Client: A histidine on one of the target's helices marks this site, with leucines, a phenylalanine and a methionine nearby. The target is the putative HTH-type transcriptional regulator YvdT, and the binder is a nanobody, numbered sequentially along its chain.

Target: MNGYERRTELKKDKIRTAALELFCAYGTDKTSINEIAQKAGVAPASIYNYFGSKEGLMKDTTKNLLESGWQARKELWETNLPFPELVKRAVSMNYDFIDHINLDTLRVLFNTDPEIKKLADDFYKHRYSYIVGQFIEKGRREGYIRKDISIEAATIYLKMYQDVFQQPEILKNSNKDLLKELCDLMLYGLAGQPITDQTE

Starting nanobody: QVQLVESGGGLVQAGGSLRLSCAASGSIFVFNTMGWYRQAPGKQRELVAAISFLGKTKYADSVKGRFTLSRDNAKNTVYLQMNSLKPEDTAVYYCNVERAVDYWGQGTQVTVSS

Structure prediction before any mutation:
Amino acid sequence: MNGYERRTELKKDKIRTAALELFCAYGTDKTSINEIAQKAGVAPASIYNYFGSKEGLMKDTTKNLLESGWQARKELWETNLPFPELVKRAVSMNYDFIDHINLDTLRVLFNTDPEIKKLADDFYKHRYSYIVGQFIEKGRREGYIRKDISIEAATIYLKMYQDVFQQPEILKNSNKDLLKELCDLMLYGLAGQPITDQTE
Amino acid sequence: QVQLVESGGGLVQAGGSLRLSCAASGSIFVFNTMGWYRQAPGKQRELVAAISFLGKTKYADSVKGRFTLSRDNAKNTVYLQMNSLKPEDTAVYYCNVERAVDYWGQGTQVTVSS
């Protein structure tokens, strides 16, 4: 990437960050291009030149958010931390995402914009199974995950949660605490031990 | 990778004010928590204040009401306004991005004389 391209991406990143902040706080409907431009410190024309429209910016911002979240999780699982600490950090990242994302806006977008729904579905399909593989292997190696749970079963288990998280009756800002509880059940349930008389 | 550059430290009389800033550069997951830790000689590093991406703040009890943390996400910058400074606030102040891999600044000295 040459210097001109690098400076252009930095300007785009300022716009993406401003847009994301306003979209998360107020939703896309209540956020104007002028408000985004003001927060990013750019002229509104720059947003139209780079992204075409508010809808184009929204799609680009969503792609960037999903990719950024993937890289952060990949970095987490590539660390050499003990498995319990990795799980604690993964839970914290899920909470941060749930606290910040506008779930009501996502619910509307998933129902009205097939490109955004496909983006999220493709993200989970291709990247989620990599994380599952790393998570299961490390947990088994360190004694926190049962060795008799197959990768196939773990993948189906996590896909069941993905499907639930996308349901319109669940995907609401009023359900943020419920979603956090479901994430806890998903991660701690997967890493849990069988109930026995000798679990002390 | 990620670089954190602190500024705004210095020497100030008790009761005075300082404003610290920390600018982040490089690739940072956008839903991060940024903040400030401090370390006085012979003591462990302690949290001073932290702020989430949407502005939710947390403060150490010893600085509540005197310190105000804010952030400008477009500039990847956090600001710590420190008022009513006390000699016990003397420390090296470190900027932090709290996530899977912690990133730290080099530190900026704050010295509060009586």

Consultant: That histidine is the target's H100, which meets the binder's F31 in CDR1 and its F53 and L54 in CDR2. Every structure and binding outcome here is a computed prediction, not a measurement. Each mutant is compared with the incumbent, the best design so far.

Client: Describe the change in predicted affinity from S52->P in the binder.

Consultant: Predicted affinity falls. S52, in CDR2, only grazes the target's H100, and the mutant has no reliable pose. Proline may distort the loop carrying the binder's F53 and L54.

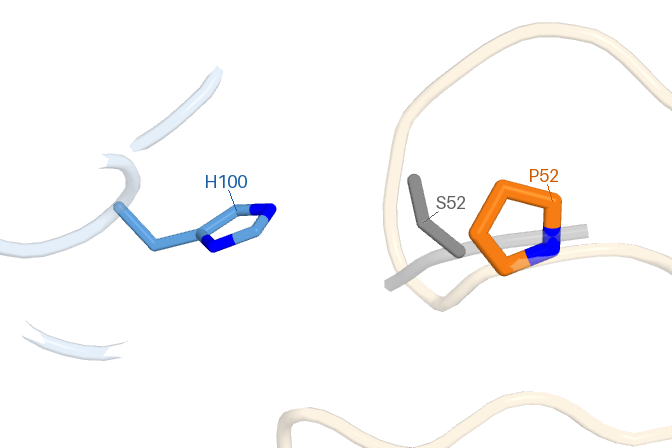
S52->P beside the target's H100, with the old side chain gray, the new one orange and the target's residues blue. These views use one predicted model apiece and draw its polar contacts as dashes; some don't hold up in repeat predictions, and the text doesn't count them.

Client: If we make N32->S, do we lose affinity?

Consultant: Yes, it is predicted to fall. N32, in CDR1, has no consistent contact with the target, and the mutant cannot be placed with confidence. Contacts don't explain this loss.

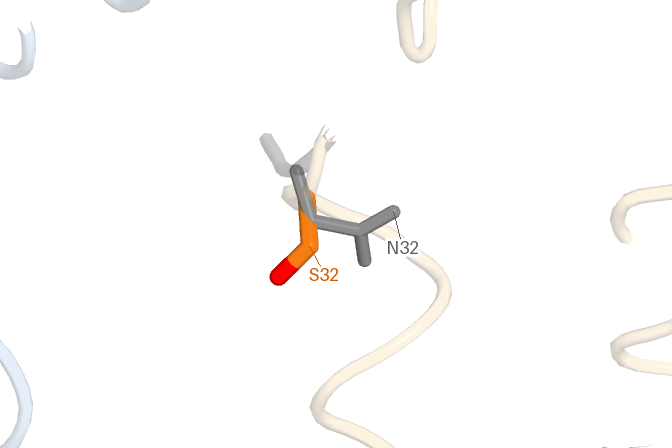
N32->S laid onto the earlier design's pose, with no target residue close enough to draw.

Client: Does F29->Y favour binding or disfavour it?

Consultant: The prediction favours it. In CDR1, F29 lies against the target's S68 and G69. Tyrosine keeps that footing and reaches the target's A72 and M93, while the binder's V30 gains a backbone hydrogen bond to S68. These small helix residues probably leave room for the longer aromatic side chain. Y29 joins the incumbent.

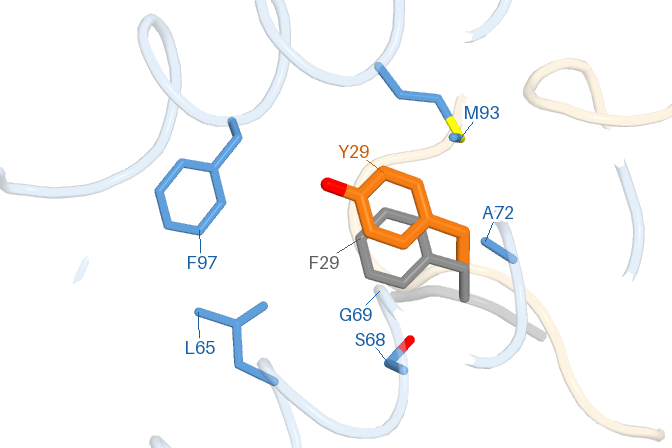
F29->Y with the target's S68, G69, A72 and M93.

Client: What does F31->L do to predicted affinity?

Consultant: It falls. F31 nestles among the target's C24, L65, F97, H100 and I101, and leucine loses C24. The binder's F53 picks up the target's T17, but its V30 loses the bond to S68. This largely hydrophobic pocket seems better filled by a ring.

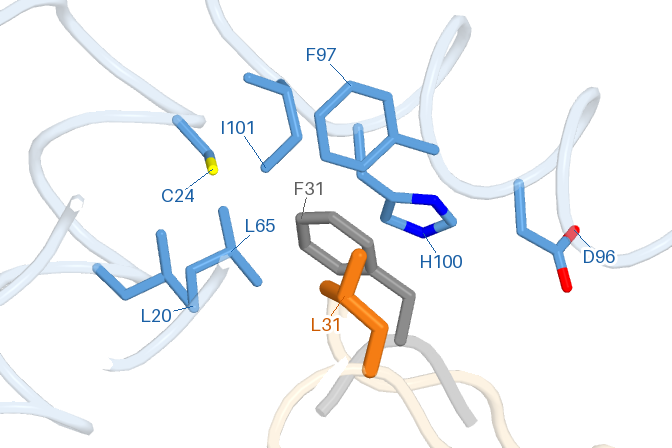
F31->L among the target's C24, L65, F97, H100 and I101.

Client: Do we lose affinity with V30->P?

Consultant: No, the predicted gain is large. V30 touches the target's L20 and bonds to S68 through its backbone. Proline gives up that bond but contacts both L20 and L65. The binder's Y29, F31 and V101 also reach the target's L65, D96 and E75, respectively. Proline may hold CDR1 in a shape that suits this surface. We carry P30 forward.

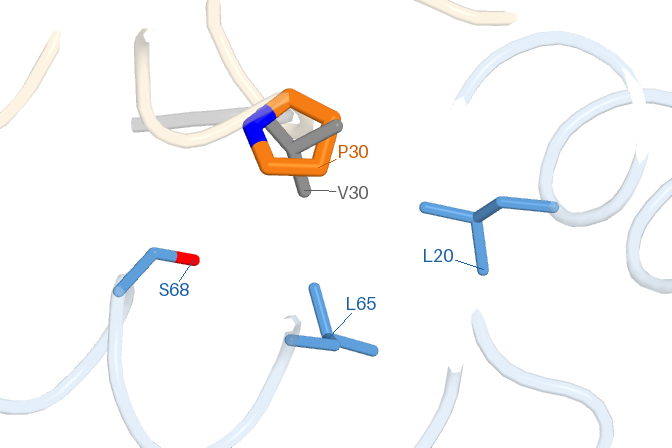
V30->P with the target's L20, L65 and S68.

Client: Is S27->A favourable or unfavourable?

Consultant: Neither, the prediction suggests. S27, in CDR1, just brushes the target's D13, and alanine has no lasting contact. The hydroxyl appears to add little, and the incumbent stands.

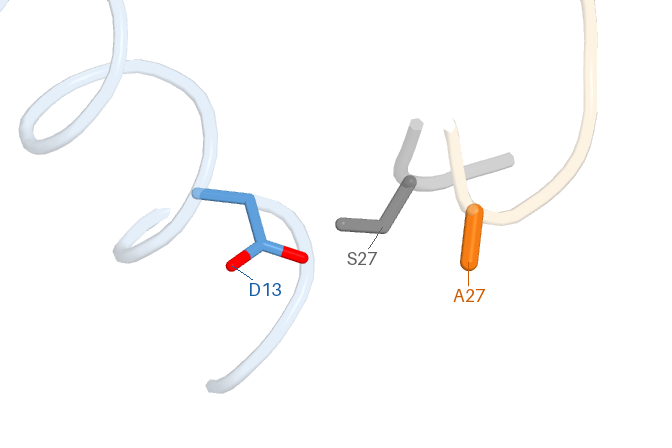
S27->A near the target's D13.

Client: Describe the effect of the reversion Y29->F.

Consultant: Predicted affinity falls. The ring still covers the target's L65, S68, G69 and A72, but no longer reaches M93. In CDR3, the binder's A100 and V101 lose the target's A72 and E75, respectively. Tyrosine's extra reach again appears useful.

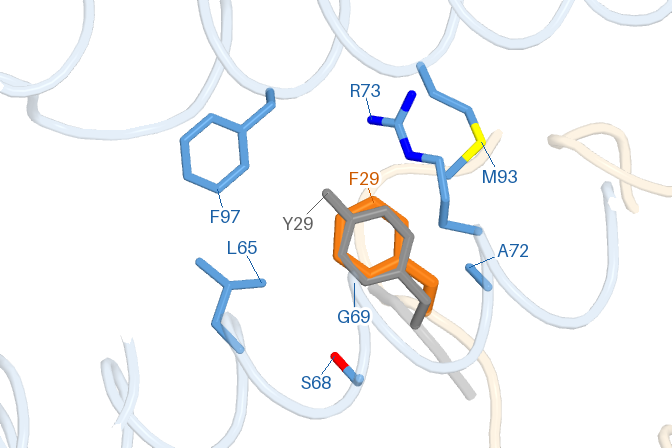
Y29->F with the target's L65, S68, G69, A72 and M93.

Client: If we make L54->Y, do we lose affinity?

Consultant: Yes, predicted affinity drops sharply. L54 rests against the target's E21, C24 and H100. Tyrosine adds a hydrogen bond to the H100 backbone but loses E21, and the binder's A100 loses the target's A72. The bulkier ring probably fits poorly, despite its new bond.

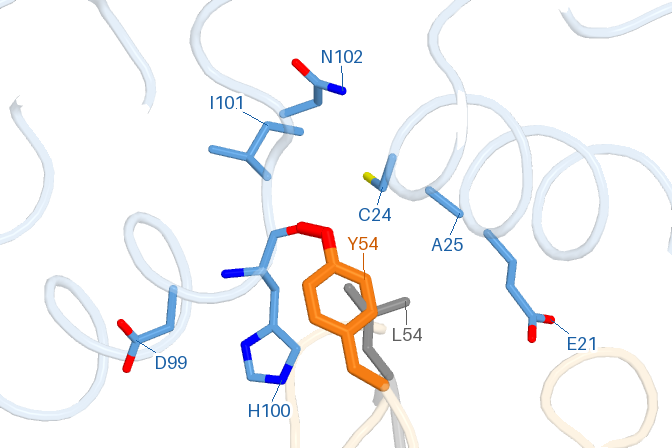
L54->Y with the target's E21, C24 and H100.

Client: Does P30->L favour binding or disfavour it?

Consultant: The prediction strongly disfavours it. Leucine keeps the target's L20 but loses L65, and the binder's A100 again parts from the target's A72. Valine and leucine are both hydrophobic and both trail proline, so its compact, constrained shape is probably what counts.

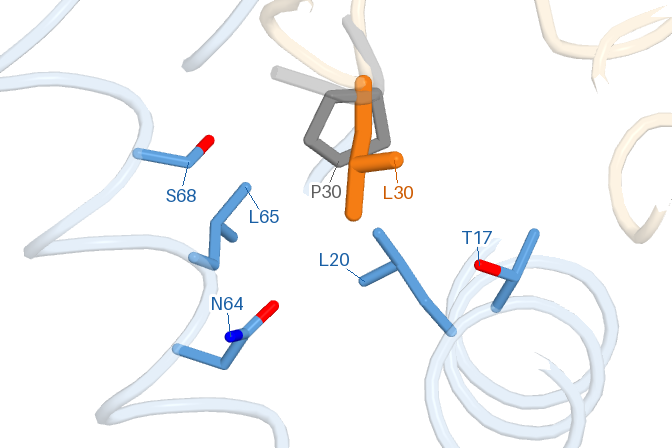
P30->L with the target's L20, L65 and S68.

Client: How does predicted affinity change with Y29->N?

Consultant: It falls steeply. Asparagine merely skims the target's S68, G69 and A72, giving up L65 and M93. The binder's A100 also loses the target's A72 and M93, and its V101 loses E75. A short polar side chain apparently cannot replace the ring's broad surface.

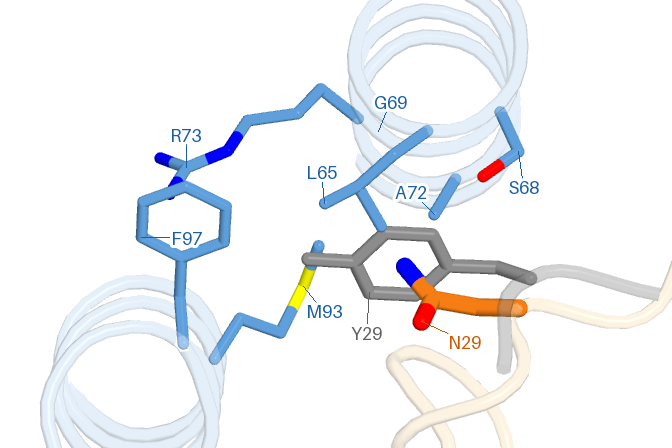
Y29->N with the target's L65, S68, G69, A72 and M93.

Client: Would the binder's A100->G cost us affinity?

Consultant: No, we are predicted to gain it. Alanine touches the target's A72, L76 and M93, and its backbone hydrogen-bonds to R89. Glycine keeps only that bond. The binder's V101 now meets the target's L76, though its F31 loses D96. Lost contacts don't explain a gain, but glycine may let CDR3 settle more comfortably. G100 joins Y29 and P30 in the incumbent.

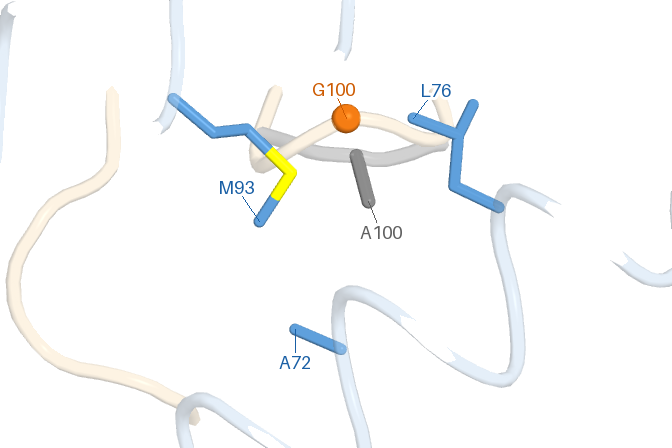
A100->G with the target's A72, L76 and M93.

Client: Does the binder's V101->D favour binding or disfavour it?

Consultant: It is predicted to disfavour it. Valine lies against the target's E75 and L76, whereas aspartate touches T79 instead. The binder's Y29 loses the target's M93, and its S27 loses a hydrogen bond that the incumbent makes to D13. A negative charge probably sits badly beside a glutamate and a leucine.

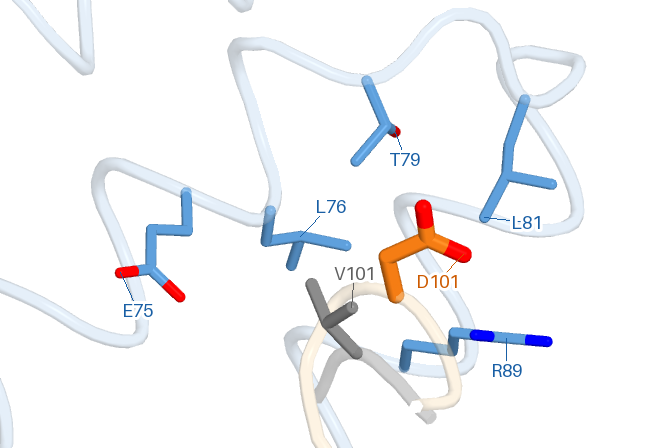
V101->D with the target's E75, L76 and T79.

Client: Describe the change from G100->R.

Consultant: Predicted affinity falls. Arginine forms a salt bridge with the target's E75, but the backbone bond to R89 goes. The binder's R99 leaves the target's A72 and E75 to pair with D96, which the binder's F31 also touches, and the S27 bond is lost. A long side chain seems to rearrange CDR3, trading away existing contacts.

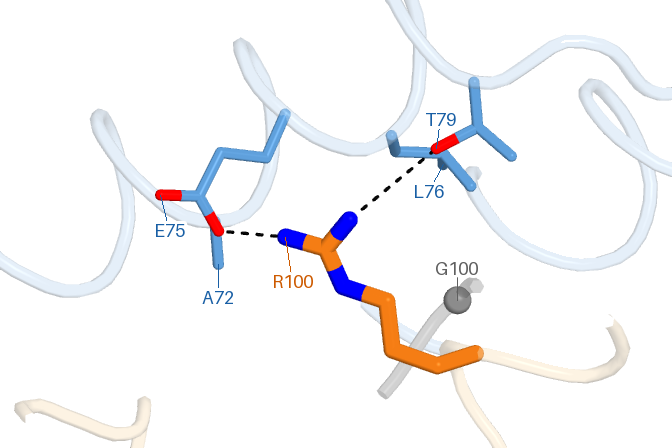
G100->R with the target's A72, E75, L76 and T79, the old binder laid onto the new pose.

Client: If we make L54->Y on the present incumbent, do we lose affinity?

Consultant: Yes, the modelled affinity falls. Tyrosine keeps the target's C24 and H100 but again loses E21, this time with no new hydrogen bond. The binder's F53 loses the target's H100, and its S27 loses D13. Both backgrounds suggest that leucine fits better.

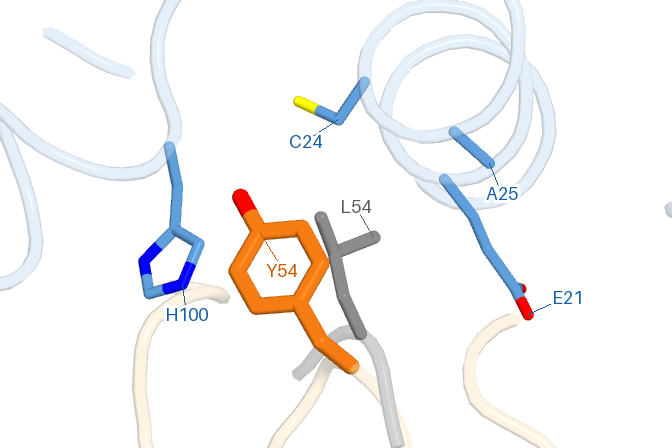
L54->Y with the target's E21, C24, A25 and H100.

Client: Does R99->Y favour binding or disfavour it?

Consultant: Neither, by the prediction. In CDR3, R99 touches the target's A72 and forms a salt bridge with E75. Tyrosine keeps A72 and hydrogen-bonds to E75, so a positive charge seems optional. The binder's S27 loses its bond to the target's D13 at no evident cost. The incumbent keeps R99.

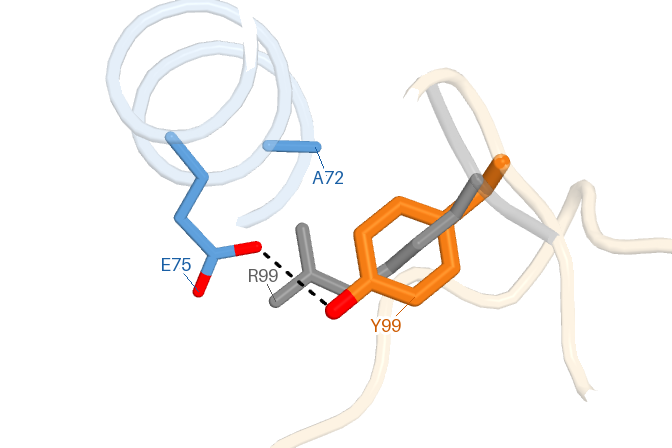
R99->Y with the target's A72 and E75.

Client: Describe the change from Y29->N on this incumbent.

Consultant: Predicted affinity falls. Asparagine touches and hydrogen-bonds to the target's S68, but gives up L65, G69, A72 and M93, and the binder's S27 bond goes too. A local polar contact seems a poor exchange for aromatic coverage.

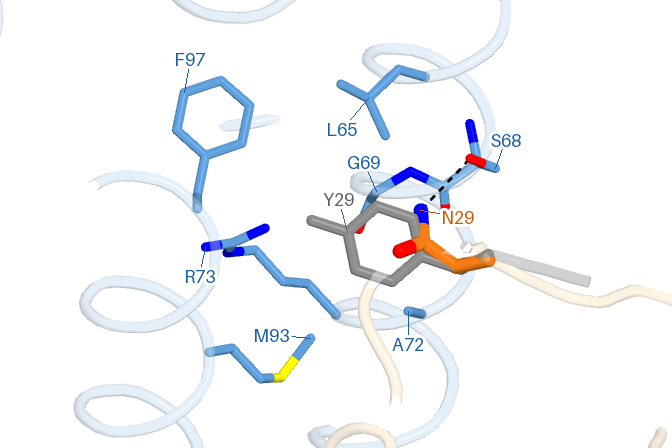
Y29->N with the target's L65, S68, G69, A72 and M93.

Client: Do we lose affinity with Y103->H?

Consultant: No, predicted affinity is about the same. Y103, in CDR3, hydrogen-bonds to the target's E75, which histidine hardly reaches, and the binder's R99 loses the target's A72. These contacts appear dispensable, and the incumbent stays.

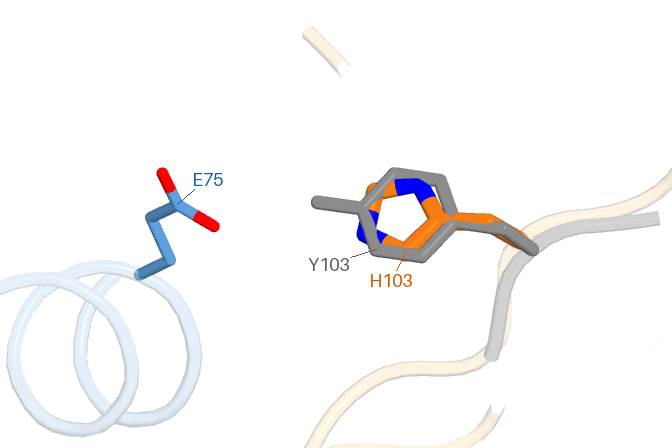
Y103->H near the target's E75.

Client: Which design is best overall?

Consultant: The one carrying F29->Y/V30->P/A100->G. It has a confidently modelled interface and is predicted to bind far better than the starting nanobody.

Final sequence: QVQLVESGGGLVQAGGSLRLSCAASGSIYPFNTMGWYRQAPGKQRELVAAISFLGKTKYADSVKGRFTLSRDNAKNTVYLQMNSLKPEDTAVYYCNVERGVDYWGQGTQVTVSS

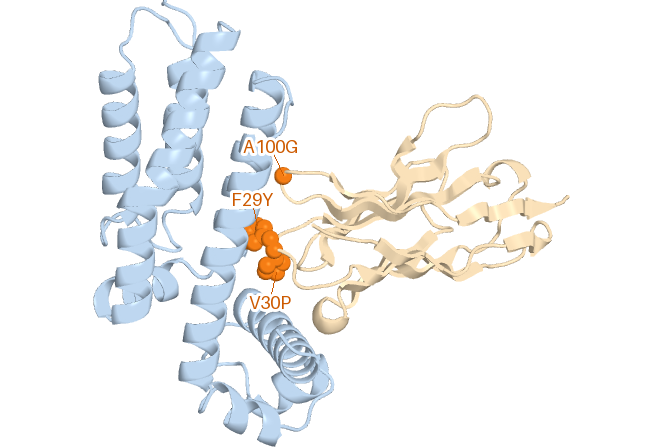
The final complex, with the target pale blue, the binder pale orange and the side chains that differ from the start as orange spheres.

Client: What does this target want from a binder?

Consultant: The predictions favour close, mostly hydrophobic contact led by CDR1. That means tyrosine at 29 across the target's L65, S68, G69, A72 and M93, proline at 30 against L20 and L65, and phenylalanine at 31 in the pocket by F97 and H100. In CDR2, they favour leucine at 54 against the target's E21, C24 and H100.

In CDR3, they favour glycine at 100, its backbone bonded to the target's R89, and valine at 101 beside L76. The binder's F53 meets the target's L20 and H100, its framework N73 hydrogen-bonds to E21, and its D102 pairs with R89, though no mutant tests those positions. Binder positions 27, 99 and 103 tolerate the substitutions tried.

The predictions argue against shrinking the binder's rings at 29 and 31, and against leucine at 30, tyrosine at 54, arginine at 100 or aspartate at 101. They also favour keeping its N32 and S52, although these hardly contact the target.